Q: The target is the ClpS core domain-containing adaptor protein from Plasmodium, and the binder is a nanobody. Residues are numbered sequentially along each chain as shown.
Target sequence: MKNFNRNVIKDIKKENKREYADEEKLKREKEAYAWKVILYNDDIHNFTYVTDVIVKVIGYISKAKAHTITVEAHSTGQALILSTWKSKAEMYCEELQKNGLTVSIIHESQLKGGKDNIEP
Starting nanobody: QVQLQESGGGLVQAGGSLRLSCAASGNKYIINRMGWYRQAPGKEREFVAGIQGNGRTYYADSVKGRFTISRDNAKNTVYLQMNSLKPEDTAVYYCAVILGGFITRVSYAAYWGQGTQVTVSS

This is the structural model for those sequences.
Amino acid sequence: MKNFNRNVIKDIKKENKREYADEEKLKREKEAYAWKVILYNDDIHNFTYVTDVIVKVIGYISKAKAHTITVEAHSTGQALILSTWKSKAEMYCEELQKNGLTVSIIHESQLKGGKDNIEP
Amino acid sequence: QVQLQESGGGLVQAGGSLRLSCAASGNKYIINRMGWYRQAPGKEREFVAGIQGNGRTYYADSVKGRFTISRDNAKNTVYLQMNSLKPEDTAVYYCAVILGGFITRVSYAAYWGQGTQVTVSS
Repeated sequence: MKNFNRNVIKDIKKENKREYADEEKLKREKEAYAWKVILYNDDIHNFTYVTDVIVKVIGYISKAKAHTITVEAHSTGQALILSTWKSKAEMYCEELQKNGLTVSIIHESQLKGGKDNIEP
Repeated sequence: QVQLQESGGGLVQAGGSLRLSCAASGNKYIINRMGWYRQAPGKEREFVAGIQGNGRTYYADSVKGRFTISRDNAKNTVYLQMNSLKPEDTAVYYCAVILGGFITRVSYAAYWGQGTQVTVSS
């Protein structure tokens, strides 16, 4: 069976490459934000301290947003600080823990139901 | 990603002591909040003791003053020292990593060990 139309074959390969490249970009973008840095309720520190540490360690987070995160962790037991890639999440987690905050990281694959819930 | 292995269970007479260990392996930034839970025959699993990365500890009322949770961050190991044991403490003891908001809630535990049997005889 001969190749019936070389342009049709080129068009199919070109379209497949675009679709494949789009999928890889989406996969990289998902992994770049797959790791969550989670703040837990902190009965030891006042809200001002926790807020100030978050702003100091994560400089692009506003004081208002850091305060909202702090209040949410207090009222619900936990709050999302940010989503990023693994090594950056680990770096932020380490720096926040050095300042005494109770923080861990979690991969989004362990979340069920929604962004604000962490379930087994 | 996270694996937990309990040890130290066994048979002991009432009034005796046991020390449980839980060796954790995996990402140390996931393994921050850890605890011990127990399940007696015919009962639901219940919280016993927990410890956060900052050293804060929590205890069920039934074990306060008798049990002490501690951790060795260098070994990534959590311990449960159980003193003045009672027959009512008989259960399978499980180590867990807690990723949910409240360390005292069983439903918030994300990783579990296989369990170790503690039997307290009269």
Every structure and every effect discussed here is computed, and no experiment has yet checked any of them. The first candidate carries one mutation in CDR2, Q to H at position 52. In the starting design, Q52 rests against the target's T102. Would this be considered an affinity-maturing change?

A: No, it is predicted to erode affinity, and by a large margin, so the starting design stays the best so far. The model finds no dependable placement for H52, so its contacts can't be read. A likely reason is shape: histidine's ring is bulkier and stiffer than glutamine's slim chain.

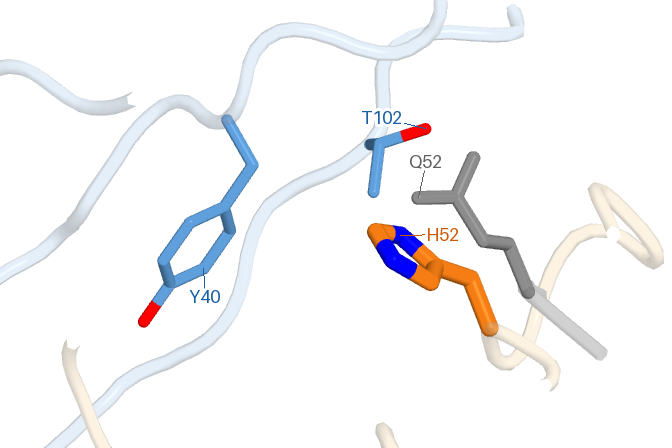
Q to H at position 52, with the old side chain gray, the new one orange, and the target's Y40 and T102 blue. Here and below, any dashes link polar atoms that lie close in one sampled model; the description keeps to bonds found in a majority of the models.

Q: The next candidate, again built on the starting design, has two mutations: R to M at position 33 in CDR1 and L to V at position 99 in CDR3. R33 packs against the target's Y40 and T102. L99 packs on I106, and its backbone hydrogen-bonds to Y40. Can this variant out-bind the best design so far?

A: No, it is predicted to tie, and the starting design is kept. M33 has no lasting contact with the target, while V99 still packs on I106 but loses the bond to Y40. The whole pose shifts: the binder's F47 now meets P120, the backbone of G100 bonds to Q78, and Q52 leaves T102. Gains and losses may roughly cancel, and the pair can't be separated.

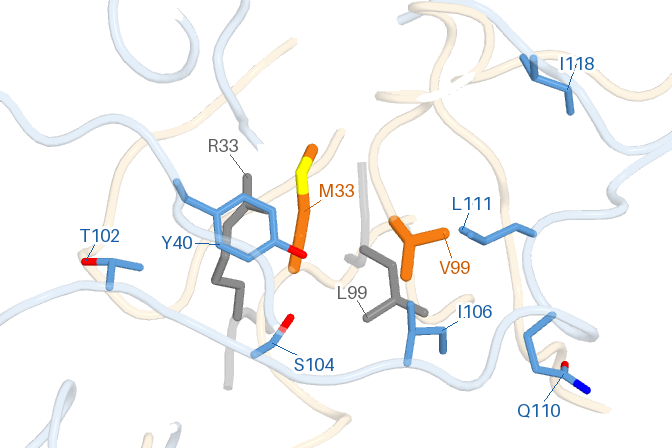
R to M at position 33 and L to V at position 99, near the target's Y40, T102 and I106.

Q: Now two other mutations on the starting design: N to S at position 54 in CDR2, and G to P at position 101 in CDR3. N54 hydrogen-bonds to the target's T102, and the backbone of G101 bonds to Q78. Does the pair compromise recognition of the target?

A: No, predicted recognition improves, and both mutations are carried forward. That happens despite lost contacts. S54 only grazes D42, I44 and T102, the backbone bond from L99 to Y40 goes, and F102 no longer packs on G77. In return, P101 packs on G77 and Q78. Proline's stiffness may help hold the loop in shape, but this candidate alone can't say which mutation matters.

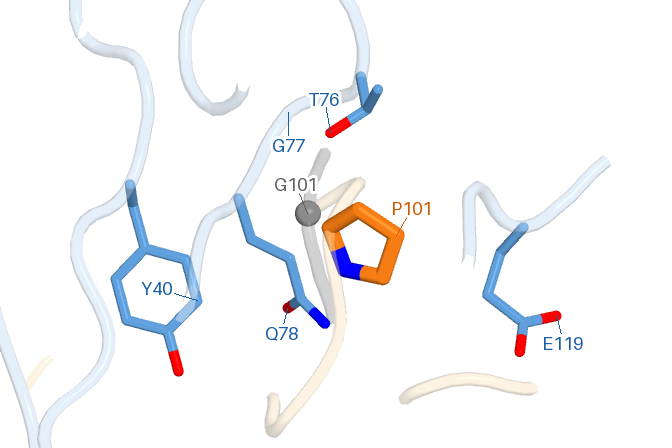
G to P at position 101, near the target's G77 and Q78.

Q: With S54 and P101 in place, the next candidate changes only position 101, P to S. P101 packs on the target's G77 and Q78. Is this one affinity-maturing?

A: No, it is predicted to erode affinity, plainly though not drastically, so P101 stays. Contacts don't explain this: S101 still touches G77 and Q78, and the L99 bond to Y40 and the F102 contact with G77 both return. What serine lacks is proline's rigidity, which is the likelier reason. As a lone swap, it does show that proline is favored over serine here.

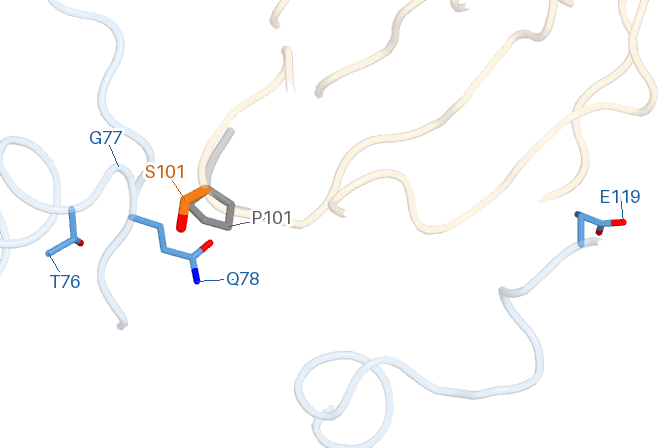
P to S at position 101, near the target's G77 and Q78.

Q: Back to CDR1, with R to E at position 33 alone. In the best design so far, R33 packs on the target's Y40. Can the E33 variant out-bind it?

A: No, it is predicted to fall far short, and R33 is retained. The model can't settle on a pose, so there are no new contacts to interpret. Charge offers a plausible reason: the target has acidic residues nearby, D42 and D43, and a negative side chain would tend to be repelled by them.

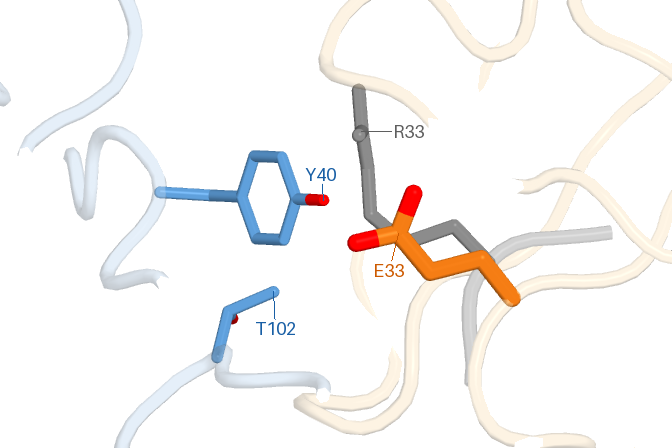
R to E at position 33, near the target's Y40 and T102.

Q: Three mutations come together next: N to D at position 27 and R to K at position 33, both in CDR1, plus G to K at position 100 in CDR3. N27 hydrogen-bonds to the target's E90, R33 packs on Y40, and G100 lightly brushes Y40 and Q78. Does the trio compromise recognition?

A: Yes, recognition is predicted to be badly compromised, and none of the three is kept. No reliable pose emerges for any of the new residues. D27 would put a negative charge beside the negative E90, which could contribute, but the trio can't be untangled.

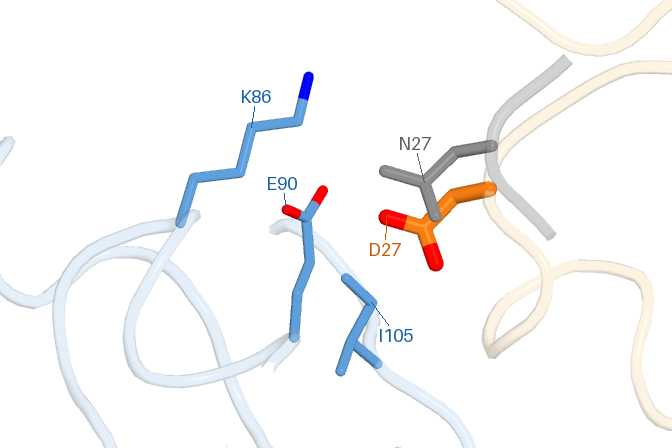
N to D at position 27, laid onto the earlier design's pose, near the target's K86, E90 and I105.

Q: Next is a single mutation in CDR1, K to S at position 28. K28 only grazes the target's E94. Would losing it count as affinity maturation?

A: No, affinity is predicted to erode, by a clear but not extreme amount, and K28 remains. S28 makes no steady contact with the target. Lysine's positive charge probably suits the acidic E94 even at a light touch, and serine has no charge to offer.

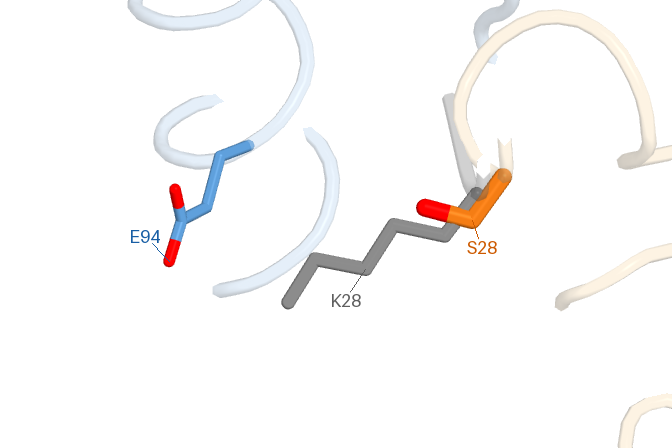
K to S at position 28, near the target's E94.

Q: The following candidate changes Y to D at position 108, in CDR3. Y108 makes only slight contact with the target's K112 and P120. Can the D108 variant out-bind the best design so far?

A: Yes, it is predicted to, and D108 is carried forward. The new residue has no steady target contact itself. The gains appear elsewhere: Q52 hydrogen-bonds to T102, and the backbone of L99 bonds to both Y40 and Q78. Those bonds fit the improvement, but the contacts don't show how the swap brings them about.

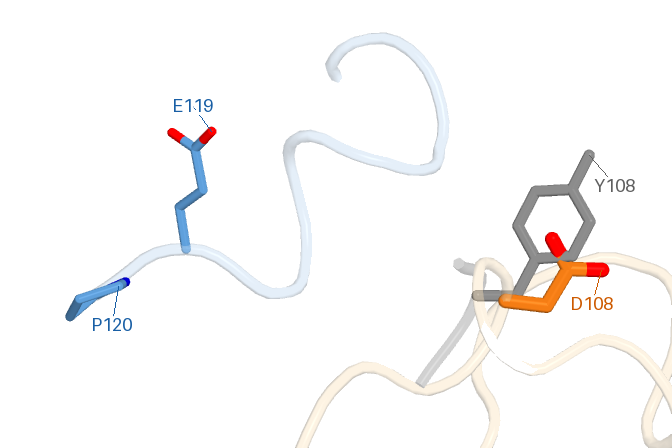
Y to D at position 108, near the target's E119 and P120.

Q: On top of D108 come R to Q at position 33 and G to T at position 100. R33 now packs on the target's Y40 and T102, and G100 still only skims Y40 and Q78. Is recognition compromised?

A: Yes, severely, according to the prediction, and both mutations are dropped. Neither Q33 nor T100 can be placed with any confidence. Glutamine is polar but uncharged, so it lacks arginine's positive charge, and threonine adds bulk where glycine had none. Either could be to blame.

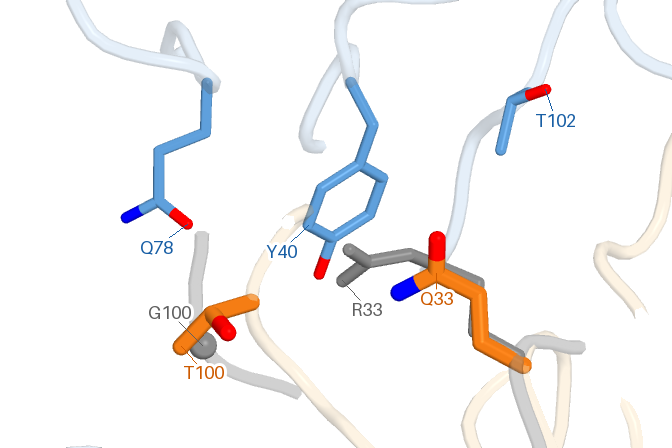
R to Q at position 33 and G to T at position 100, near the target's Y40, Q78 and T102.

Q: Position 33 again, now R to Y, together with A to G at position 110 in CDR3. R33 packs on the target's Y40 and T102, while A110 lightly touches Q110. Is this an affinity-maturing pair?

A: No, the pair is predicted to erode affinity heavily, so R33 and A110 stay. The modelled pose is too uncertain to give contacts for either new residue. Tyrosine brings a bulky ring and no positive charge, which may suit this spot poorly, though the change at 110 could share the fault.

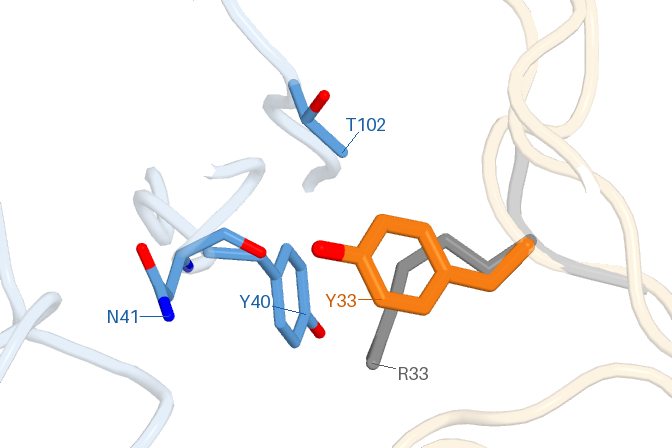
R to Y at position 33, laid onto the earlier design's pose, near the target's Y40, N41 and T102.

Q: Two more mutations arrive together: R to G at position 56 in CDR2 and P to L at position 101 in CDR3. The R56 side chain forms a salt bridge with the target's D43 and hydrogen-bonds to the backbone of D42. P101 packs on G77 and Q78. Can this variant out-bind the best design so far?

A: No, it is predicted to fall far short, and both original residues are kept. G56 only skims I44, whereas L101 still packs on G77 and Q78. Some contacts appear: K28 pairs with E94, Q52 bonds to the backbone of N41, and S54 bonds to T102. Others vanish: Q52 to T102, L99 to Q78, and F102 on G77. Losing the salt bridge is a natural suspect, but L101 may matter too.

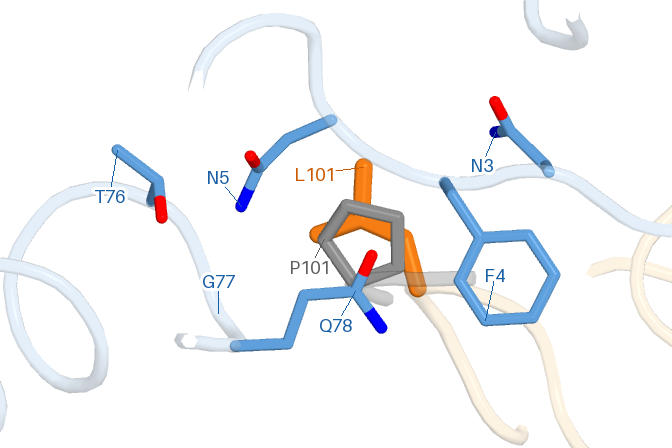
P to L at position 101, near the target's G77 and Q78.

Q: Here position 56 changes alone, R to Y. R56 has the same salt bridge to the target's D43 and bond to the backbone of D42. Does Y56 compromise recognition?

A: No, predicted recognition is essentially unaffected, and with no gain to bank, R56 stays. Y56 packs on D43 in place of the charged pairing. Tyrosine's large, partly polar ring can perhaps make up for the lost salt bridge, which suggests that the bridge is useful rather than indispensable.

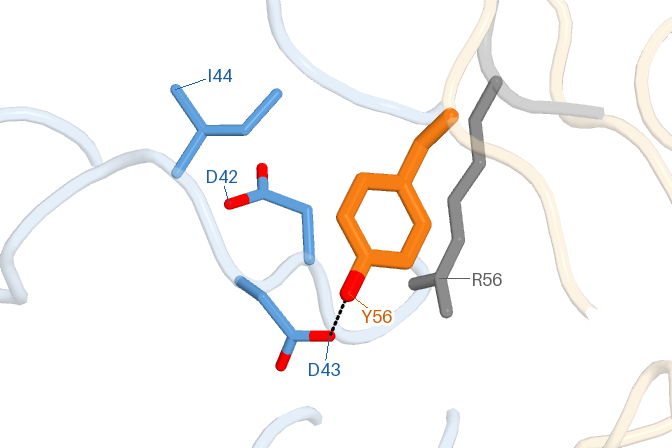
R to Y at position 56, near the target's D42, D43 and I44.

Q: Another trio: Y to N at position 29 in CDR1, with D to V at position 108 and A to E at position 110 in CDR3. Y29 packs on the target's E90, C93, E94 and I105, hydrogen-bonds to E94, and pairs backbone to backbone with I105. D108 has no steady contact, and A110 barely meets Q110. Is the trio affinity-maturing?

A: No, it is predicted to erode affinity sharply, and all three are set aside. No trustworthy pose is available for the new residues. Asparagine is much smaller than tyrosine and has no aromatic ring to cover so wide a patch, a probable contributor, but the other two changes can't be cleared.

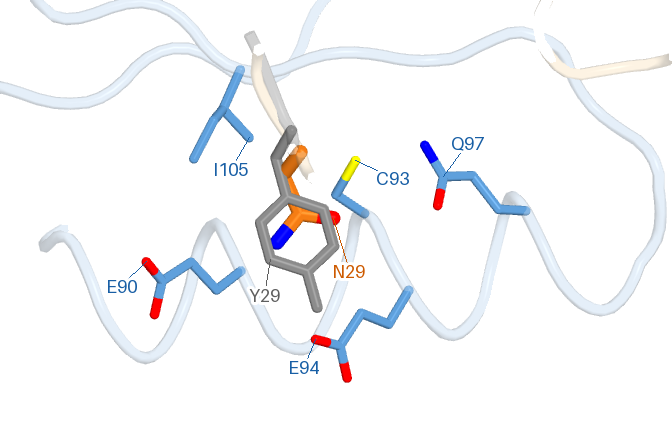
Y to N at position 29, near the target's E90, C93, E94 and I105.

Q: The next pair is N to F at position 32 in CDR1 and G to P at position 100 in CDR3. N32 makes light contact with the target's Q97, T102, V103 and S104, and G100 with Y40 and Q78. Can this pair out-bind the best design so far?

A: No, it is predicted to fall well short, and neither mutation is kept. Both new residues actually touch more: F32 packs on Q97, T102 and V103, and P100 on Y40, Q78 and I106. But the pose shifts, and Q52's bond to T102 and L99's backbone bonds to Y40 and Q78 are lost. The added bulk probably costs more than it brings.

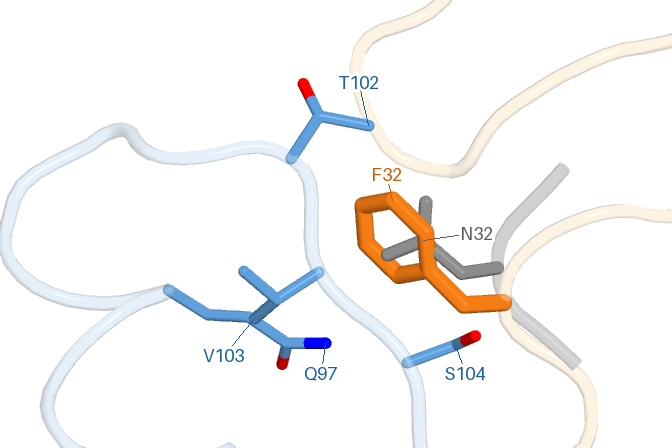
N to F at position 32, near the target's Q97, T102, V103 and S104.

Q: Isoleucine now goes in at two places, N to I at position 27 in CDR1 and R to I at position 56 in CDR2. N27 hydrogen-bonds to the target's E90, and R56 holds D43 and the backbone of D42. Does this compromise recognition?

A: Yes, the predicted damage to recognition is large, and N27 and R56 remain. The model offers no firm position for either isoleucine. Its greasy side chain can neither hydrogen-bond to E90 nor pair with D43, so both losses may count, in unknown shares.

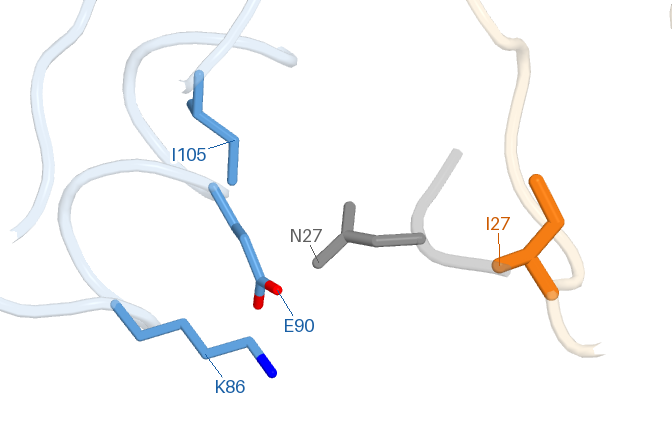
N to I at position 27, laid onto the earlier design's pose, near the target's K86, E90 and I105.

Q: Three CDR2 mutations come next: Q to N at position 52, S to H at position 54, and Y to V at position 58. Q52 hydrogen-bonds to the target's T102, S54 just touches I44, and Y58 has no steady contact. Would this be considered an affinity-maturing change?

A: Yes, it is predicted to mature affinity, and all three are carried forward. N52 bonds to D42, D43 and T102. H54 packs on Q97, G100 and T102, and its side chain bonds to the backbone of L101. R33 gains a salt bridge with D42, and R56 a bond to H45. V58 still touches nothing steadily. The new polar contacts probably drive the gain, though each mutation's share is unknown.

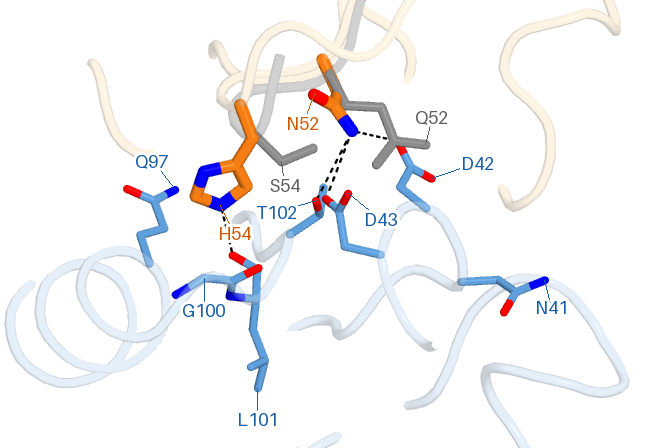
Q to N at position 52 and S to H at position 54, near the target's D42, D43, Q97, L101 and T102.

Q: Which design is best overall?

A: This last one, predicted to bind far better than the start, with a confidently modelled interface. It differs from the start by N52, H54, V58, P101 and D108.
Final nanobody: QVQLQESGGGLVQAGGSLRLSCAASGNKYIINRMGWYRQAPGKEREFVAGINGHGRTVYADSVKGRFTISRDNAKNTVYLQMNSLKPEDTAVYYCAVILGPFITRVSDAAYWGQGTQVTVSS

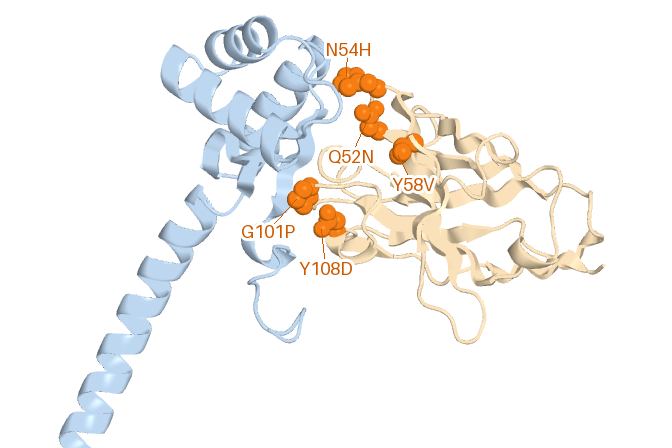
The whole final complex, with the target pale blue, the binder pale orange, and the side chains that differ from the start as orange spheres.

Q: What does this target want from a binder?

A: The predictions favor polar and charged side chains around a few greasy anchors. In CDR1, keep Y29 as a broad aromatic anchor over E90, C93, E94 and I105, with I30 beside it on W35 and I105. Keep N27 for its bond to E90, and K28, whose loss alone is costly. N32 is best left small and polar.

At position 33, favor arginine, which ends up paired with D42. Glutamate alone does great harm; lysine, glutamine and tyrosine fail only in company, and methionine, also in company, breaks even.

In CDR2, favor N52 and H54, which arrive together, and avoid histidine at 52. At 56, arginine or tyrosine will serve, while glycine and isoleucine appear only in failing combinations.

In CDR3, L99 anchors on I106, though valine looks tolerable. Proline is favored over serine at 101, and aspartate over tyrosine at 108. Leave G100 and A110 alone: every candidate changing them does far worse, though always with other mutations. Above all, avoid negative charge facing the target's acidic residues, and don't count contacts alone, since F32 and P100 add some in a candidate that still falls well short.